Interviewer: The starting design is a 64-residue minibinder against a DUF4440 domain-containing protein from an unclassified Microbacterium.

The target sequence is: MPDIHDARTAAADESEDAAAAHEPDDELRESLRARESALHSPAVRGDAAALDRILHQDFREIGRSGRLWTRSAIIGALVAEERGAAPEETRDWTIERLGRRHALLTYTISGASGASRHSSLWEHDGLEWRLRFHQGTYITPTP

The binder starts as: MGINKEAFASLSPEKQEEFIQMVVEQVKRANGGEELTDEEIAEVREAVANGPRPEYREDYRRFQ

The two are predicted to dock like this:
């Protein structure tokens, strides 16, 4: 393993023990990335109850096509569709807390259909973090 | 639980309707068991019918 991974593991343990001011943001970043990634898993995307727990009641999505999807429409599409064989790769993750109840995630998805940039707004409703809004935008291919 | 777009398109209209109603029931469960409004049902129908279409297929398939 690279020395960076070993040093980071040790530093993270010390930060969790010593630096309360930084732990909420670091823990939040890891938690929200995990929730975003879980939304993409076959088990969650085919499970209406799991989707209900993750998606805010007012959730909307603008698809890569530019189409606006309501919560009911996107859940219906996900439940109806047989999941594909392999996930696309993700990279360039950023996670930024915008306030006590809001965070913005951005990342890149690469796959057979090309690359796209994605943004997700997460909102804490007093009980849990839920996905409030998502938008994907195709990246124009370079020549 | 799900169905691929080719299999859905090959169903008779009656079987397509049965499948749509099954999806509506799942969305109802995802909405706390509350009945869907006519508008929500129409949105689900359109999503199921147009979800297999190439121009919309990638909108919700973030991991394929």
């Amino acid at each position: 393993m690279p020395d960076i991974h070993d040093a980071r593991t040790a530093a993270a343990d010390e930060s969790e023990d010593a630096a309360a001011a930084h732990e909420p943001d670091d823990e939040l970043r890891e938690s929200l990335r995990a929730r975003e990634s879980a939304l993409h898993s076959p088990a969650v995307r085919g499970d209406a109850a799991a989707l209900d727990r993750i998606l805010h009641q007012d959730f909307r999505e603008i698809g890569r096509s530019g189409r606006l999807w309501t919560r009911s429409a996107i859940i219906g599409a996900l439940v109806a569709e047989e999941r594909g064989a392999a996930p696309e790769e993700t990279r360039d993750w950023t996670i930024e807390r915008l306030g006590r109840r809001h965070a913005l995630l951005t990342y890149t998805i690469s796959g057979a259909s090309g690359a796209s940039r994605h943004s997700s707004l997460w909102e804490h409703d007093g009980l849990e973090w839920r996905l409030r809004f998502h938008q994907g935008t195709y990246i124009t291919p370079t020549p | 639980m799900g169905i691929n777009k080719e299999a859905f398109a090959s169903l008779s209209p009656e079987k397509q309707e049965e499948f749509i109603q099954m999806v509506v029931e799942q969305v109802k469960r995802a909405n706390g068991g509350e009945e869907l409004t006519d508008e929500e049902i129409a949105e689900v129908r359109e999503a199921v019918a147009n979800g297999p279409r190439p121009e919309y297929r990638e909108d919700y398939r973030r991991f394929q």

How does it sit?

Designer: Every structure and outcome here comes from prediction, not measurement. The binder's second and third helices lie against the target helix running from Arg71 to Ala80. Its fourth helix meets the target's Gly63 to Trp69 stretch, and its tail reaches toward the target's His40 and His134.

Interviewer: Is predicted binding worse or better with Ala30Lys?

Designer: Much worse. Ala30, in the binder's second helix, rests against the target's Ala48 and Ile75. With lysine, no reliable bound arrangement emerges. A long, charged side chain probably fits poorly in this close, nonpolar spot.

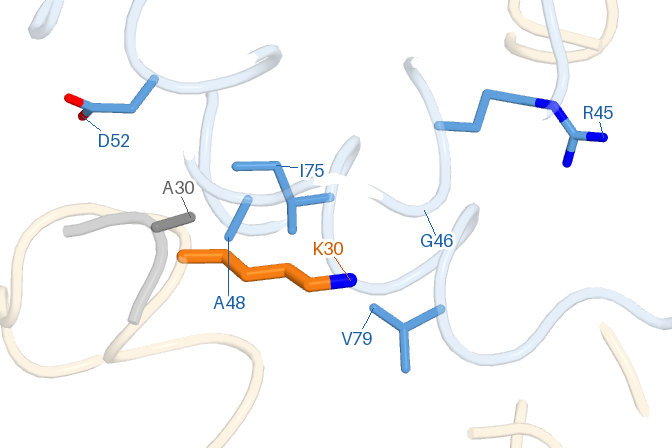
Ala30Lys near the target's Ala48, Asp52 and Ile75, with the old side chain gray, the new one orange and target residues blue. Only one of the repeated predictions is pictured each time, with dashes for its possible hydrogen bonds; the text follows the consensus of the predictions, so the two can differ.

Interviewer: Could Gln26Asn cost the binder some of its grip?

Designer: Yes, the modelled grip loosens. Gln26, on the same helix, leans on the target's Val79. Asparagine keeps the amide but is one carbon shorter, so it may fall short of that valine. The variant's placement is too uncertain to confirm this.

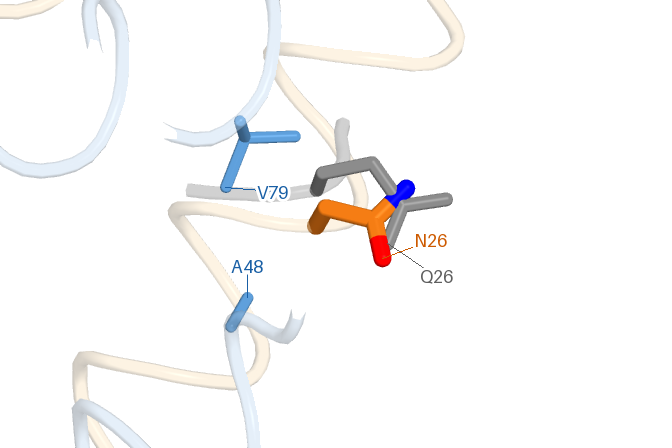
Gln26Asn with the target's Ala48 and Val79.

Interviewer: Is the variant with Phe19Ile and Glu55Val predicted to bind more strongly?

Designer: No, it appears to bind more weakly. The binder's Phe19, in the second helix, covers the target's Ala80, while its loop residue Glu55 only grazes the target's Ser65. The variant has no dependable docking position. Losing the ring could matter, but the two mutations can't be separated.

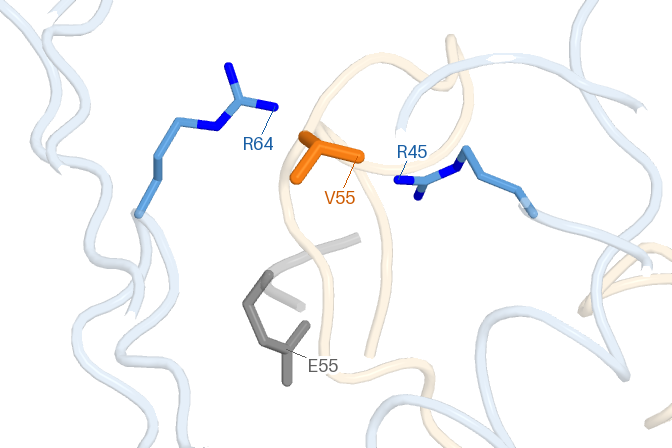
Glu55Val laid onto the earlier design's pose, with the target's Arg45 and Arg64.

Interviewer: Does Glu58Asp make computed binding worse or better?

Designer: Better, so it enters the baseline. Glu58, in the binder's fourth helix, forms a salt bridge with the target's Arg64 and a hydrogen bond to Ser113, but sits near the target's negative Glu88. Aspartate gives up all of these, keeps a backbone hydrogen bond to Arg64 and gains a hydrogen bond to the target's Tyr138. That new bond and the relief from repulsion plausibly outweigh the losses.

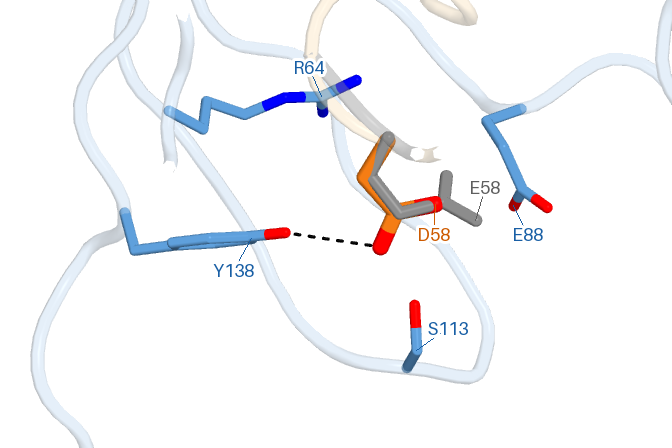
Glu58Asp among the target's Arg64, Glu88, Ser113 and Tyr138.

Interviewer: Could Glu43Ile with Phe63Lys weaken the hold?

Designer: Yes, the predicted hold weakens sharply. Glu43, in the binder's third helix, hydrogen-bonds to the target's Thr70, and Phe63 in its tail lies against the target's His40 and Tyr107. No trustworthy complex forms with the pair. Isoleucine's side chain can't hydrogen-bond and lysine replaces a ring with a charge, so either could be responsible.

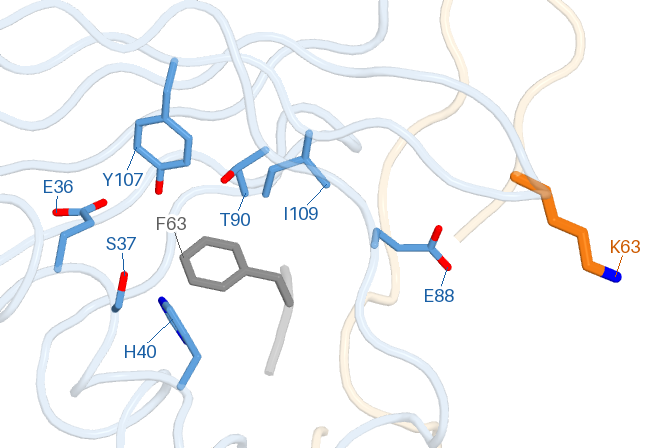
Phe63Lys laid onto the earlier design's pose, near the target's His40, Tyr107 and Ile109.

Interviewer: Is the variant with Ile3Phe and Glu40Gln expected to bind more strongly?

Designer: Yes, it appears to bind far more strongly, and both mutations join Asp58 in the baseline. Near the binder's N-terminus, Ile3 makes a backbone hydrogen bond with the target's Ala80, whereas Phe3 just brushes Glu82. In the third helix, Gln40 rests on the target's Ser72 as the glutamate did, minus the charge. Farther off, the binder's Arg62 gains a salt bridge with the target's Glu36, and its Phe63 reaches the target's Trp93. The local contacts don't explain the gain, and neither mutation can take sole credit.

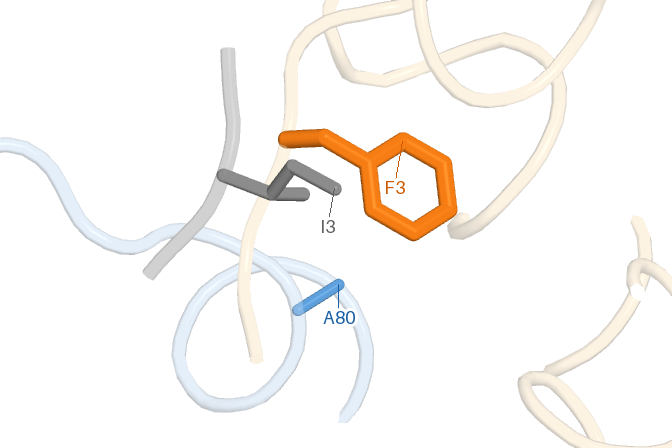
Ile3Phe beside the target's Ala80.

Interviewer: With Asp59Asn and Arg62Tyr together, is modelled binding worse or better?

Designer: Far worse. Asp59, in the binder's fourth helix, hydrogen-bonds to the target's Arg64 and Ser65 backbone, and to the Ser65 and Trp69 side chains. Arg62, in its tail, pairs with the target's Glu36 and Glu61. In the variant the binder shifts, leaving Asn59 skimming the target's Tyr138 and Tyr62 skimming Arg64. Both polar networks are gone, and either loss might drive the shift.

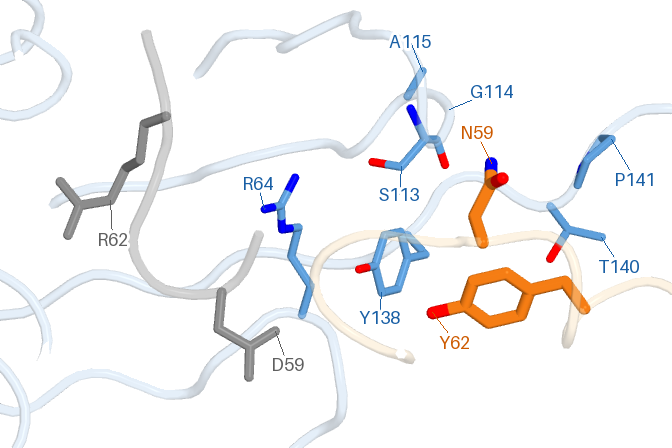
Arg62Tyr and Asp59Asn, with the old binder laid onto the new pose, near the target's Arg64, Ser113 and Tyr138.

Interviewer: Could Asp59Asn alone cost it some grip?

Designer: Yes, the computed grip loosens greatly, and the binder finds no convincing position. Asparagine is nearly the same size, but it is neutral and swaps an acceptor oxygen for a donor group. The target's Arg64 and Ser65 backbone and Trp69 ring offer hydrogen-bond donors, so the site probably needs a carboxylate.

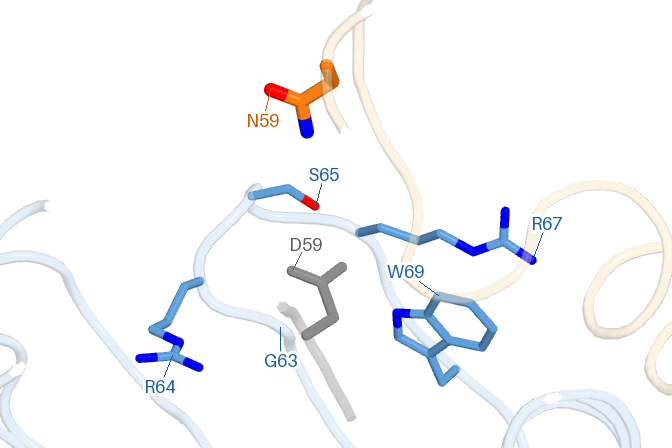
Asp59Asn laid onto the earlier design's pose, with the target's Arg64, Ser65 and Trp69.

Interviewer: Is the Phe19Tyr variant predicted to bind more strongly?

Designer: No, it appears to bind much more weakly. Where phenylalanine sits firmly on the target's Ala80, tyrosine makes only glancing contact with Val79 and Ala80. The binder's Arg62 also loses its salt bridge to the target's Glu36. The added hydroxyl may be unwelcome in nonpolar surroundings, though the contacts hardly explain so large a drop.

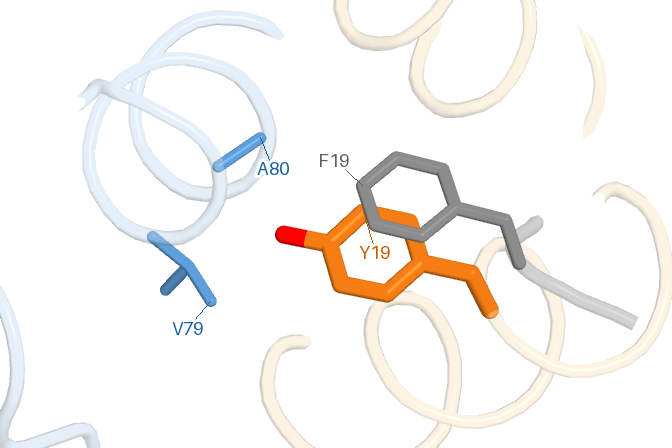
Phe19Tyr with the target's Val79 and Ala80.

Interviewer: Is predicted binding worse or better with Arg62Tyr by itself?

Designer: Much worse. Tyrosine still lies against the target's His40, Ile109 and His134, and adds His118. But it loses arginine's salt bridges to Glu36 and Glu61 and its hydrogen bonds to His40 and His134. The binder's Phe63 also lets go of the target's Glu36 and Trp93. Filling this pocket seems insufficient without a positive charge to meet its acids.

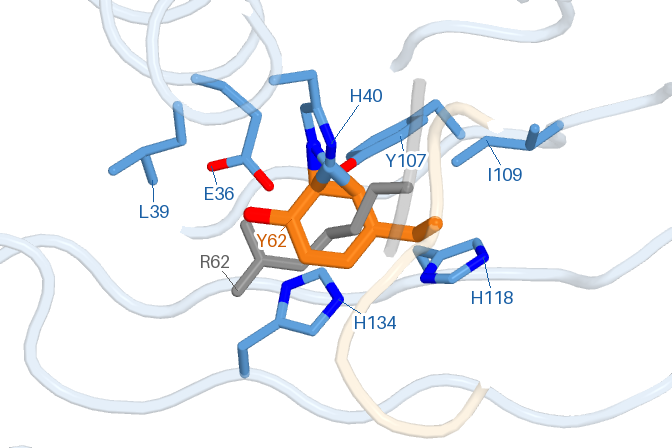
Arg62Tyr among the target's Glu36, His40, Ile109, His118 and His134.

Interviewer: Could combining Phe19Tyr and Asp59Asn loosen the grip?

Designer: Yes, the modelled grip loosens a great deal. The binder shifts, and although Tyr19 rests on the target's Ala80, Asn59 has no lasting contact. The binder's Tyr56 and Asp58 also lose their holds on the target's Arg67 and Arg64. Each mutation is harmful alone, and neither rescues the other.

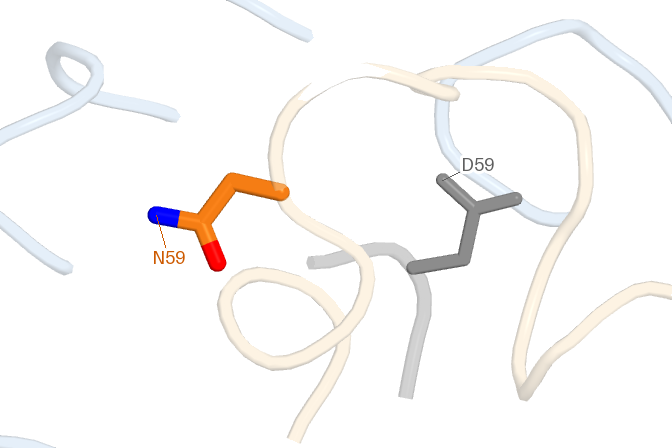
Asp59Asn, with the old binder laid onto the new pose and no target residue close enough to draw.

Interviewer: Is the variant with Phe3Met and Asp59Asn expected to bind more strongly?

Designer: No, it appears to bind far more weakly. The binder's Met3 makes a backbone hydrogen bond with the target's Ala80, but the binder moves, and Asn59 again finds no stable partner. Contacts with the target's Arg64, Arg67 and Ser72 are lost too. Asp59Asn could account for this, given its effect alone.

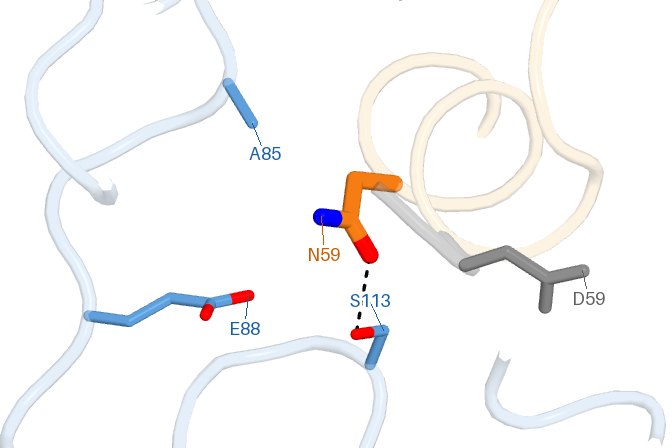
Asp59Asn, with the old binder laid onto the new pose, near the target's Ala85, Glu88 and Ser113.

Interviewer: Do Gln40Leu and Gln64Asn together make computed binding worse or better?

Designer: Far worse. The binder's Leu40 hardly meets the target's Ser72, where glutamine sat snugly. At the binder's C-terminus, Asn64 trades glutamine's faint contacts for packing and a backbone hydrogen bond with the target's Glu88. Meanwhile the neighboring Phe63 leaves the target's Glu36, Ser37 and Thr90. The tail may be drawn out of place, but neither mutation can be singled out.

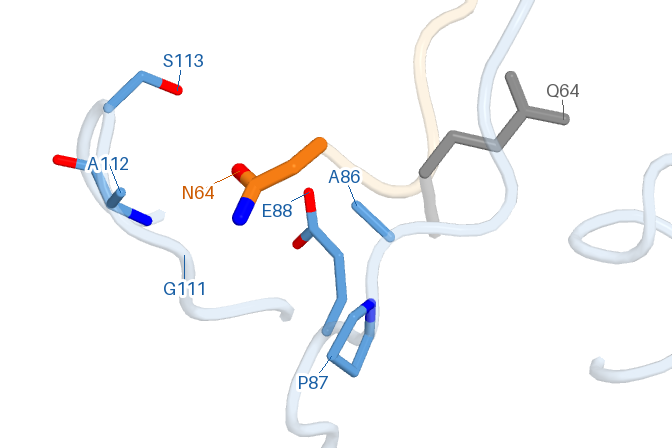
Gln64Asn, with the old binder laid onto the new pose, near the target's Ala86, Pro87 and Glu88.

Interviewer: Could Val23Ala cost the binder some of its hold?

Designer: Yes, the predicted hold slackens. Val23, in the binder's second helix, fits against the target's Gly76, Val79 and Ala80. Alanine only just reaches Gly76 and Val79. Glycine and alanine leave a hollow on the target helix, which probably takes valine's extra bulk to fill.

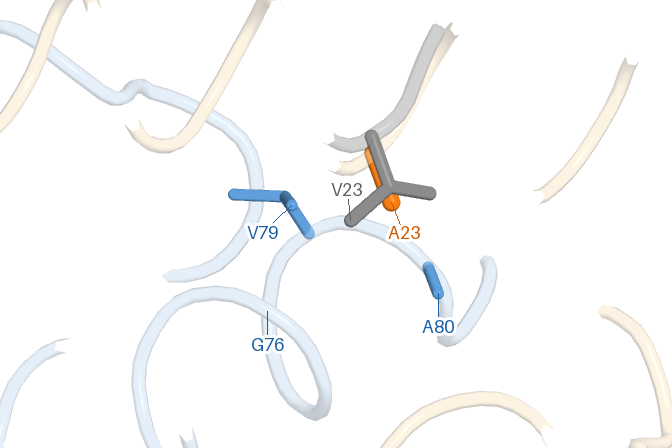
Val23Ala facing the target's Gly76, Val79 and Ala80.

Interviewer: Is Phe3Met on its own predicted to bind more strongly?

Designer: No, it appears to bind more weakly. The binder's Met3 replaces a light touch on the target's Glu82 with a backbone hydrogen bond to Ala80, yet its distant Phe63 loses the target's Glu36, Ser37 and Thr90. Phenylalanine may help indirectly, perhaps through the binder's own packing, since the local contacts don't explain the preference.

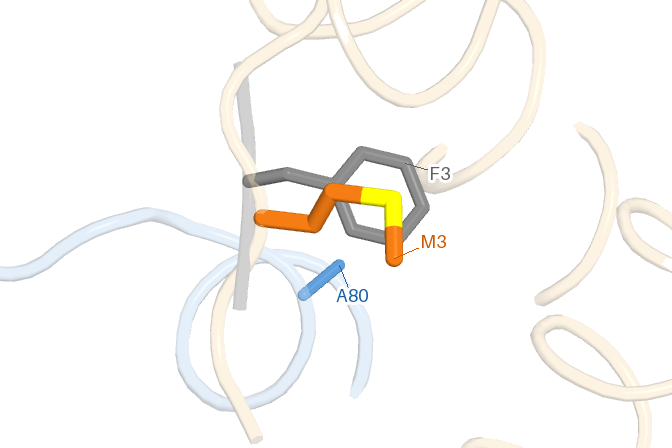
Phe3Met, with the old binder laid onto the new pose, beside the target's Ala80.

Interviewer: Is modelled binding worse or better with Asp59Glu?

Designer: Much worse. Glutamate keeps the charge and the hydrogen bonds to the target's Ser65 and Trp69, but misses the Arg64 backbone. The binder's Arg61 loses the target's Arg64 and Glu81, and its Arg62 loses Glu36. The extra carbon apparently pushes the tail out of register. Taken with asparagine, this suggests both charge and length matter.

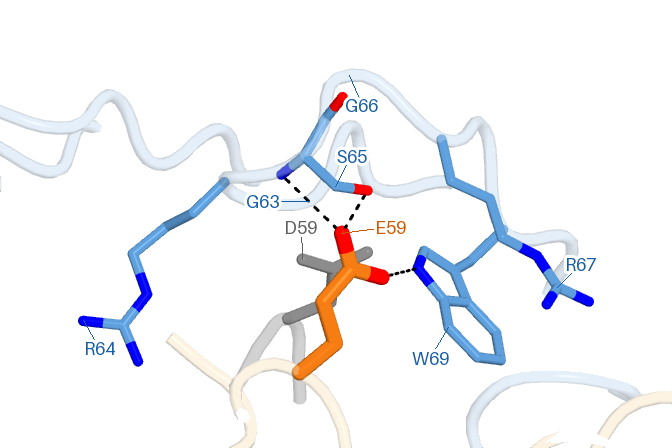
Asp59Glu with the target's Gly63, Arg64, Ser65 and Trp69.

Interviewer: Which design comes out best overall?

Designer: The one carrying Ile3Phe, Glu40Gln and Glu58Asp. It is predicted to bind far better than the starting design, with a confidently modelled interface.

Its sequence is: MGFNKEAFASLSPEKQEEFIQMVVEQVKRANGGEELTDEQIAEVREAVANGPRPEYRDDYRRFQ

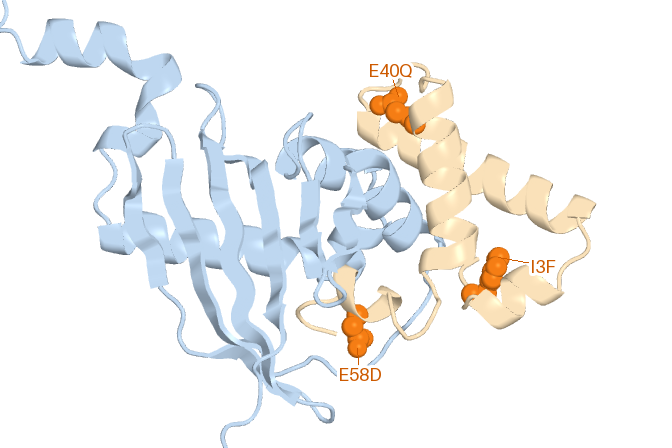
The final complex, with the target pale blue, the binder pale orange and the side chains at Ile3Phe, Glu40Gln and Glu58Asp as orange spheres.

Interviewer: What does this target want from a binder?

Designer: The predictions favor precise polar contacts from the binder's C-terminal end. That means aspartate at 59 for the target's Arg64, Ser65 and Trp69, arginine at 62 for its Glu36 and Glu61, and the shorter acid at 58, reaching its Tyr138 while clear of Glu88.

Along the target helix, they favor close packing by the binder's Phe19, Val23 and Gln26, with a small alanine at 30. Phenylalanine at 3 is preferred for unclear reasons. The binder's Gln40, Glu43 and aromatic Phe63 also look worth keeping, though that evidence comes only from paired mutations.

They argue against a long, charged residue at 30, shorter ones at 23 or 26, a hydroxyl on the ring at 19, tyrosine at 62, and neutralizing or lengthening the acid at 59.